User: The target is an acyl carrier protein from Actinomycetes: MPVESRDTVVKEVTRYIQDELLNGDRSAGLTTGTPLLGWGILNSIDTARLVGFIRERFGVRVPPGHIVEKHFKNIECIADLVVALSEAGARTEPARGET

The starting nanobody is: EVQLVESGGGLVQPGGSLRLSCTASGMTLSIILMGWYRQAPGNQRELAATIFLNGDTRYADSVKGRFTISRDKNTVYLQMNSLKPEDTAVYYCHLGGRDGGGTYQSYWGQGTQVTVSS

Modelled complex:
Amino acid sequence: MPVESRDTVVKEVTRYIQDELLNGDRSAGLTTGTPLLGWGILNSIDTARLVGFIRERFGVRVPPGHIVEKHFKNIECIADLVVALSEAGARTEPARGET
Amino acid sequence: EVQLVESGGGLVQPGGSLRLSCTASGMTLSIILMGWYRQAPGNQRELAATIFLNGDTRYADSVKGRFTISRDKNTVYLQMNSLKPEDTAVYYCHLGGRDGGGTYQSYWGQGTQVTVSS
């Protein structure tokens, strides 16, 4: 149940992209709606680094099938994905053999 | 070593036009974005225009419809039409790109003065 708030995820993912992927360049004009894939801010290598950060910071494993444009196009979509995956993990019951 | 060489600044009357250019040279970069920022005396440096790798553009509200950014390879241009005294500033070229190792790097030109004065 205790998951990081969406606002915290947004702040932390923004900080990571700005400081680590953009090397502190605040003049790149990063916002939470910035098209990360379309503008080239995330390539495949940096997306993998970001997925690793998400696991380290939030304890959330992003399945490979979720590494797609609808989830990674901007910080807002990334934050939505992280929260959804975190909540799904918190609700997971011991194996019961259902759906 | 990446170098940004700016040109095209100068003195112009209100309503006039100027075209800025900035050429990136030196170390090979995979350019992600190029753009123009401006700073008037006593003000913070602010975005004027950016062009991204996919050709998308971003403009400050104060210059929309009057300024046009474009790029040809390693050269970015800023066409400034209908210039106003409020556009008076030092204009700085900005480049963001990846080096050969994939690391993001950013660079700034030394600036070119644009003065709009009656």

How does it sit on the target?

Expert: It grips mostly loops and nearby helical residues. Everything here, structures and binding changes alike, comes from computation rather than observation. Numbering is sequential along each chain, with no antibody scheme.

In the binder's CDR2, Phe52, Asp56 and Arg58 gather around target Trp39, while Asn54 hydrogen-bonds to the Gly38 backbone. In CDR3, Arg98 forms a salt bridge with target Asp46 and bonds to the backbone of Gly40 and Ile41. Binder Tyr104 lies against Leu22 and bonds to Asp25 and, through its backbone, Asn23. Between these patches, binder Leu33 and Tyr37 meet target Ala28 and Ser27, respectively.

User: What does F52N do?

Expert: The predicted effect is negative. Asn52 still touches target Trp39, but binder Asp56 loses its hydrogen bond to that residue. A small amide probably supports the indole ring less well than phenylalanine does. The starting design remains the current lead.

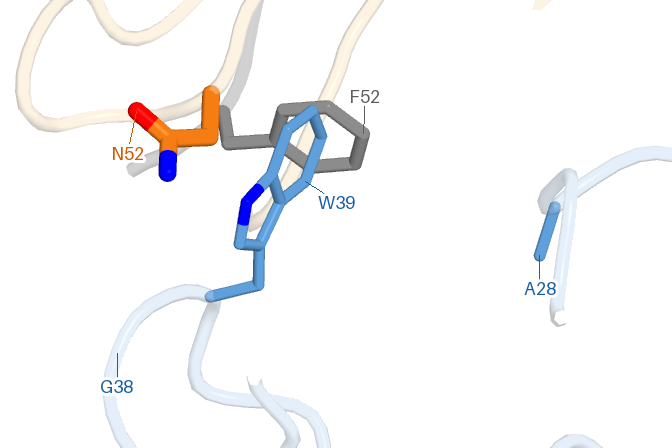
F52N near target Ala28, Gly38 and Trp39, with the old side chain gray, the new one orange and target residues blue. Here and below, any dashes link polar atoms that lie close in one sampled model; a bond that most other predictions lack is treated as absent in the text.

User: And L53M/Y104F/S106Q together?

Expert: Predicted affinity is about the same, so the mutant is not kept. Phe104 lacks the hydroxyl that bonded to target Asp25, yet still rests on Leu22 and Asp25 and keeps the backbone bond to Asn23. Gln106 stays against Asp25, and Met53 loses a marginal touch on Trp39. The hydroxyl may be dispensable, though new bonds from binder Tyr37 and Thr50 to target Ser27 could be compensating.

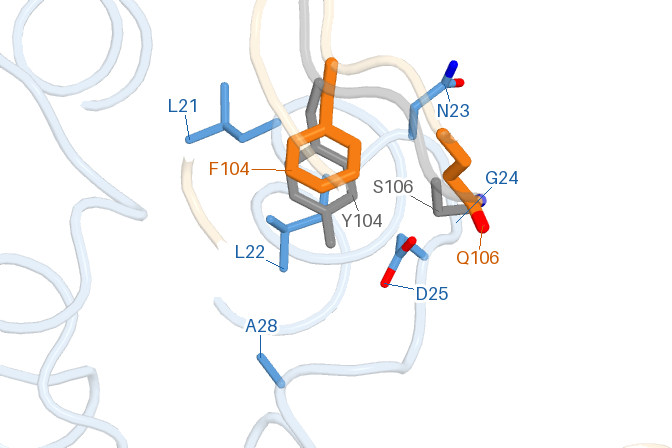
Y104F/S106Q beside target Leu22, Asn23 and Asp25.

User: What about R98Y in CDR3?

Expert: The model sees no real change, and Arg98 stays. Tyrosine gives up the salt bridge to target Asp46 and the bond to Gly40, but hydrogen-bonds to Asp46 and the Ile41 backbone. Binder Ile32 also settles against Gly40 and Ile41. A long, neutral hydrogen-bond donor apparently can stand in for the charge.

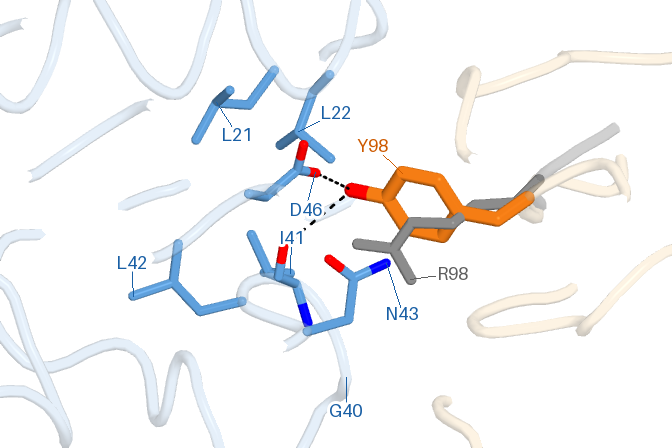
R98Y near target Gly40, Ile41 and Asp46.

User: How does N54E fare?

Expert: It ranks worse and is dropped. Asn54 sits against target Gly38 and bonds to its backbone, whereas Glu54 only grazes it. Glutamate is longer and cannot donate a side-chain hydrogen bond, which may suit this close approach poorly.

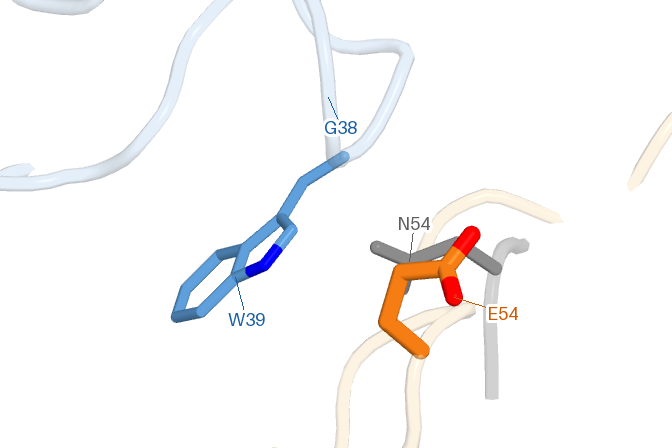
N54E beside target Gly38 and Trp39.

User: What happens with T28I in CDR1?

Expert: Predicted affinity increases, making this mutant the current lead. Neither threonine nor isoleucine here is in lasting contact with the target. Binder Ser106 gains a hydrogen bond to target Asp25, but the contacts don't explain how the mutation brings that about.

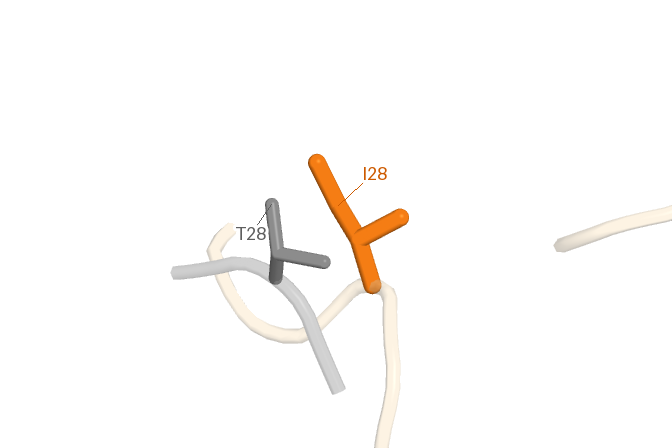
T28I, with the old binder laid onto the new pose and no target residue close enough to draw.

User: Suppose we add F52Y/D56A/Y104I.

Expert: That brings a large predicted loss, and the mutant is discarded. The model cannot place it reliably, so there are no new contacts to read. In the current lead, Phe52 rests on target Trp39, Asp56 brushes it, and Tyr104 covers Leu22 and Asp25. Both patches change at once, so no single mutation can be blamed.

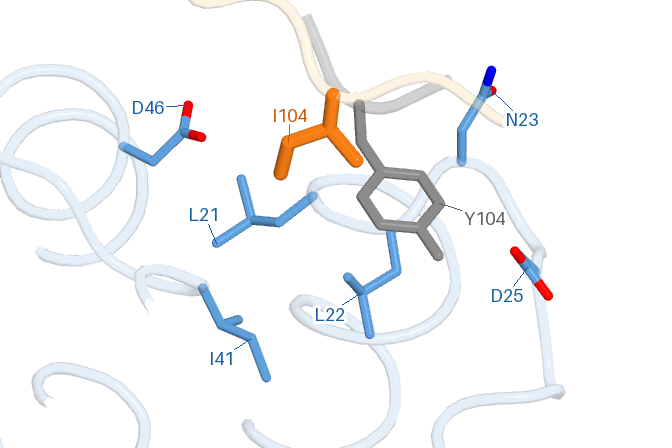
Y104I laid onto the earlier design's pose, near target Leu22, Asn23 and Asp25.

User: And N54S/Y104E/S106H?

Expert: This mutant is far less likely to bind, by the model, and is rejected with no dependable pose. It alters Asn54, at the edge of target Trp39, and both Tyr104 and Ser106, which bond to Asp25. Glutamate near that aspartate could be repelled, though its part isn't isolated.

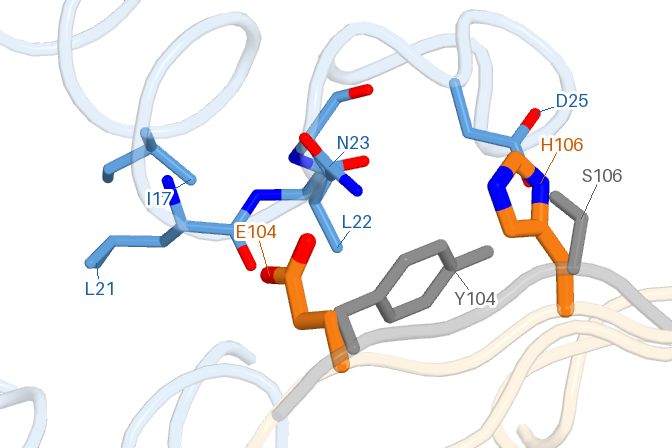
Y104E/S106H laid onto the earlier design's pose, near target Leu21, Leu22 and Asp25.

User: What does Y104P do alone?

Expert: It ranks far worse, and Tyr104 stays. No trustworthy complex emerges. Proline removes the ring that lies on target Leu22 and the hydroxyl that bonds to Asp25. It also lacks a backbone NH and restricts the loop's shape, so lost packing and a distorted CDR3 are both plausible causes.

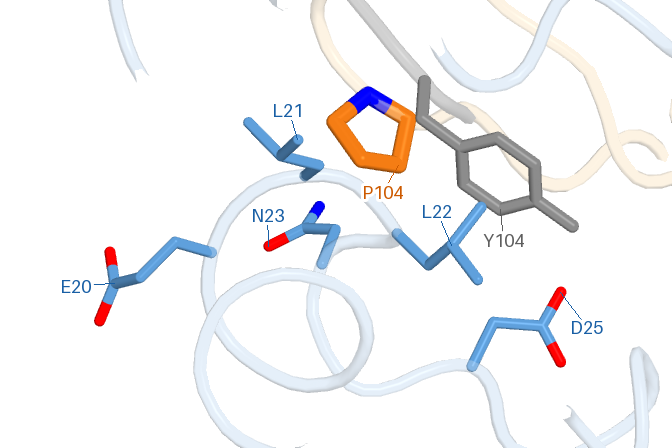
Y104P laid onto the earlier design's pose, beside target Leu22, Asn23 and Asp25.

User: How about F52W?

Expert: The predicted effect is neutral, so it is not adopted. Trp52 keeps the contact with target Trp39 and adds a hydrogen bond to the Ala28 backbone, while binder Ile32 reaches Gly40 and Leu53 reaches Trp39. A larger ring seems to fit, but the extra contacts bring no clear advantage.

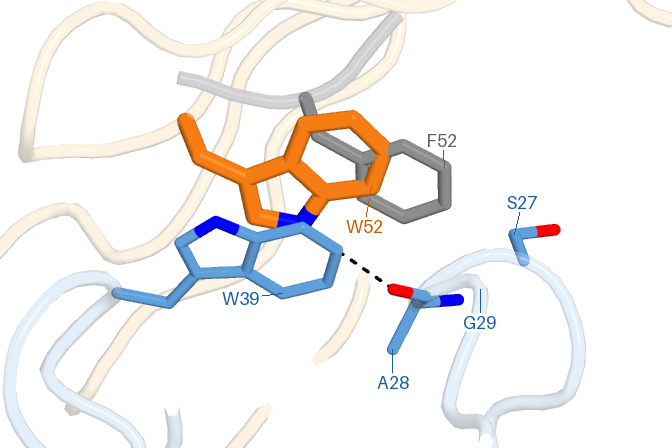
F52W near target Ala28, Gly29 and Trp39.

User: And F52Y by itself?

Expert: This is a predicted gain, and the mutant becomes the current lead. Tyr52 retains the packing on target Trp39 and bonds to the Ala28 backbone. Binder Leu53 and Arg58 close in on Trp39, and Ile32 on Gly40. Tryptophan makes the same Ala28 bond without a gain, so overall fit may matter more than that bond. The result also suggests that F52Y alone does not account for the loss with F52Y/D56A/Y104I.

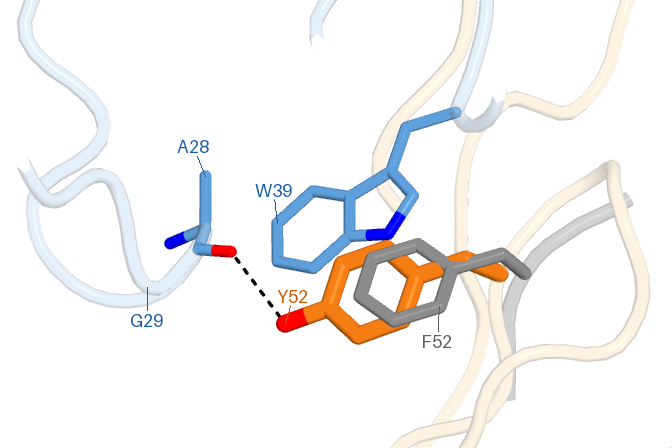
F52Y near target Ala28 and Trp39, with the old binder laid onto the new pose.

User: What comes of Y52T/T103D/Y104M?

Expert: Predicted affinity decreases sharply, and the current lead holds. The mutant has no credible placement. It removes the rings that rest on target Trp39 and Leu22, and adds a negative charge at binder position 103, which has no steady contact. Losing the aromatics is a likely cause, but the mutations can't be separated.

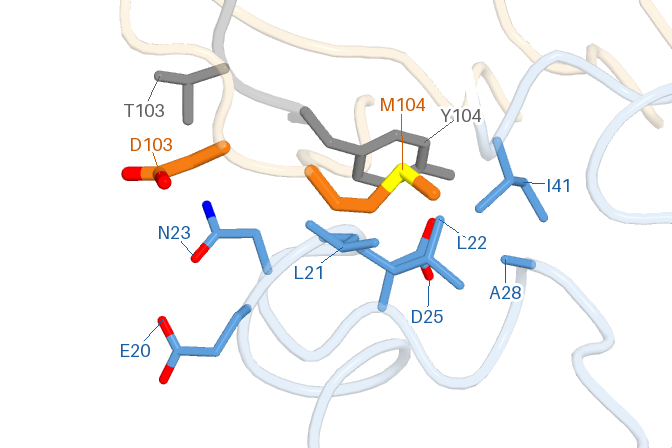
T103D/Y104M laid onto the earlier design's pose, near target Leu22, Asn23 and Asp25.

User: And Y52F/R58K/T103R?

Expert: The mutant ranks better and takes over as the current lead. Phe52 gives up the bond to target Ala28 but packs against both Ala28 and Trp39. Lys58 bonds to the Gly29 backbone, where Arg58 leaned on Trp39, and binder Leu33 and Thr50 pick up target Ser27. Arg103 comes near target Arg49, a pairing of like charges that would normally be unfavorable. No mutation can be credited individually.

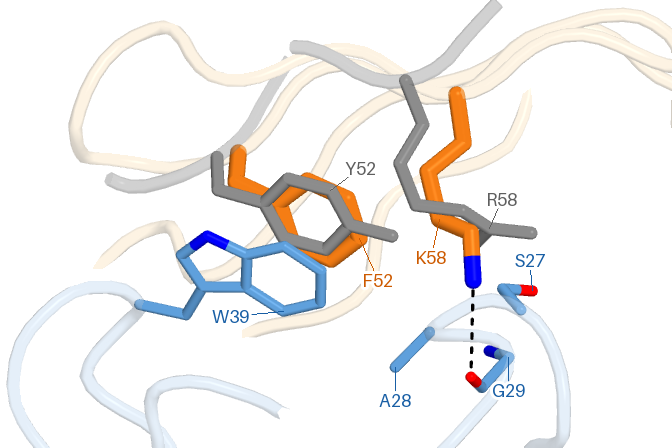
Y52F/R58K near target Ala28, Gly29 and Trp39.

User: What is the effect of I32Y/L33Q/N54D?

Expert: The predicted effect is strongly negative, so none is carried forward. The model finds no convincing way to seat this mutant. In the current lead, Ile32 skims target Trp39, Gly40 and Ile41, Leu33 rests on Ser27 and Ala28, and Asn54 on Gly38. Added bulk, polarity or charge could each upset these close contacts.

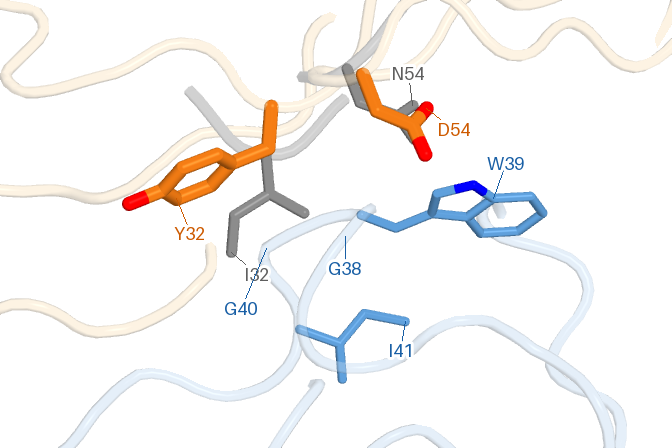
I32Y/N54D near target Gly38, Trp39, Gly40 and Ile41.

User: How does T50N do?

Expert: It is more likely to bind, by the model, and is now the current lead. Asn50 bonds to the backbone of target Ser27, as threonine does. The differences lie elsewhere: binder Ile32, Leu53 and Ser106 gain packing on Ile41, Trp39 and Asp25, respectively, while Tyr37 and Lys58 lose hydrogen bonds and Leu33 leaves Ala28. The amide may let the binder settle more favorably.

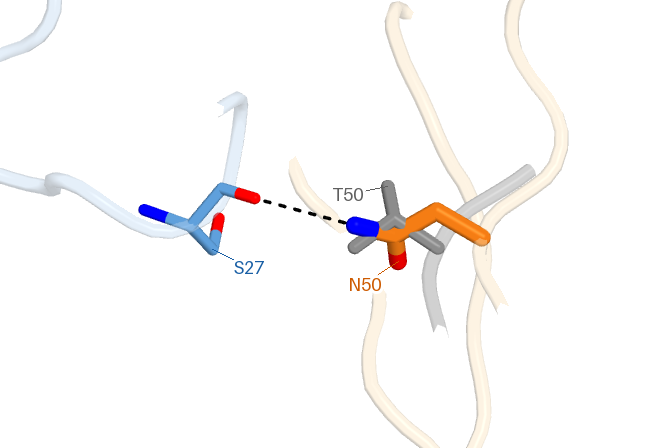
T50N beside target Ser27.

User: What about F52H?

Expert: Predicted affinity decreases, and Phe52 is retained. His52 still meets target Trp39 but loses Ala28, and binder Lys58 also leaves Trp39. As with asparagine, a smaller, more polar side chain seems to fill this space less well.

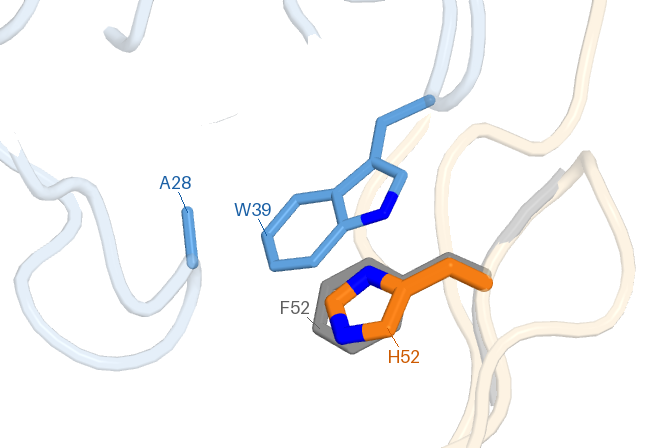
F52H near target Ala28 and Trp39.

User: And N54D on its own?

Expert: The result is a predicted loss, so Asn54 stays. Asp54 still sits against target Gly38 and gains a hydrogen bond to Trp39, but the backbone-to-backbone bond with Gly38 disappears. Glutamate also ranks worse here, suggesting that an acidic side chain disturbs the approach to Gly38.

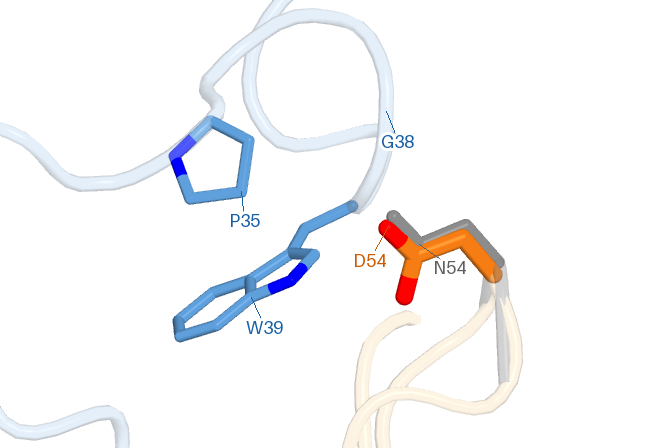
N54D near target Pro35, Gly38 and Trp39.

User: Which design comes out best overall?

Expert: The one carrying T28I/T50N/R58K/T103R, with position 52 back at phenylalanine. It ranks far better than the start, and its interface is predicted with confidence.

Its sequence is: EVQLVESGGGLVQPGGSLRLSCTASGMILSIILMGWYRQAPGNQRELAANIFLNGDTKYADSVKGRFTISRDKNTVYLQMNSLKPEDTAVYYCHLGGRDGGGRYQSYWGQGTQVTVSS

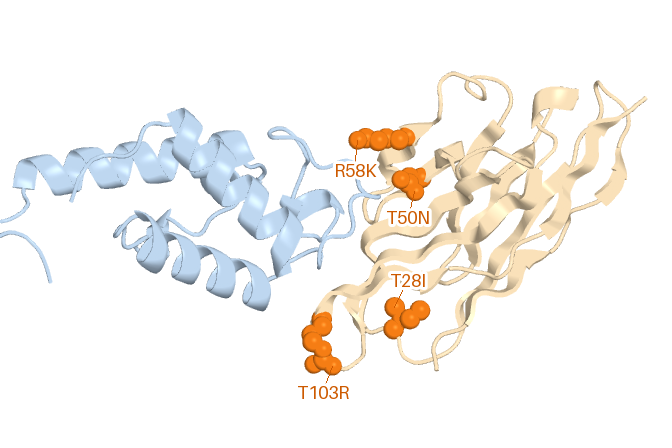
The whole final complex, with the target pale blue, the binder pale orange and side chains that differ from the start as orange spheres.

User: So what does this target want from a binder?

Expert: The predictions favor a large aromatic at binder position 52, against target Trp39 and Ala28. Phenylalanine and tyrosine both feature in improved designs, and tryptophan is tolerated. Leu53, Asp56 and Lys58 complete the surroundings of Trp39, and neutral Asn54 holds Gly38.

At target Leu22, Asn23 and Asp25, they favor an aromatic at 104, with Ser106 bonding to Asp25 alongside. Every mutant without an aromatic at 104 ranks far worse, though only proline is tested alone. Position 98 suits a long hydrogen-bond donor, arginine or tyrosine, reaching target Asp46 and the Ile41 backbone. Asparagine is preferred to threonine at 50, facing Ser27, while Ile32 and Leu33 supply nonpolar packing. Ile28 helps for reasons the contacts leave unclear, and Lys58 and Arg103 are supported only in combination.

The model disfavors smaller polar residues at 52, acidic residues at 54 and proline at 104.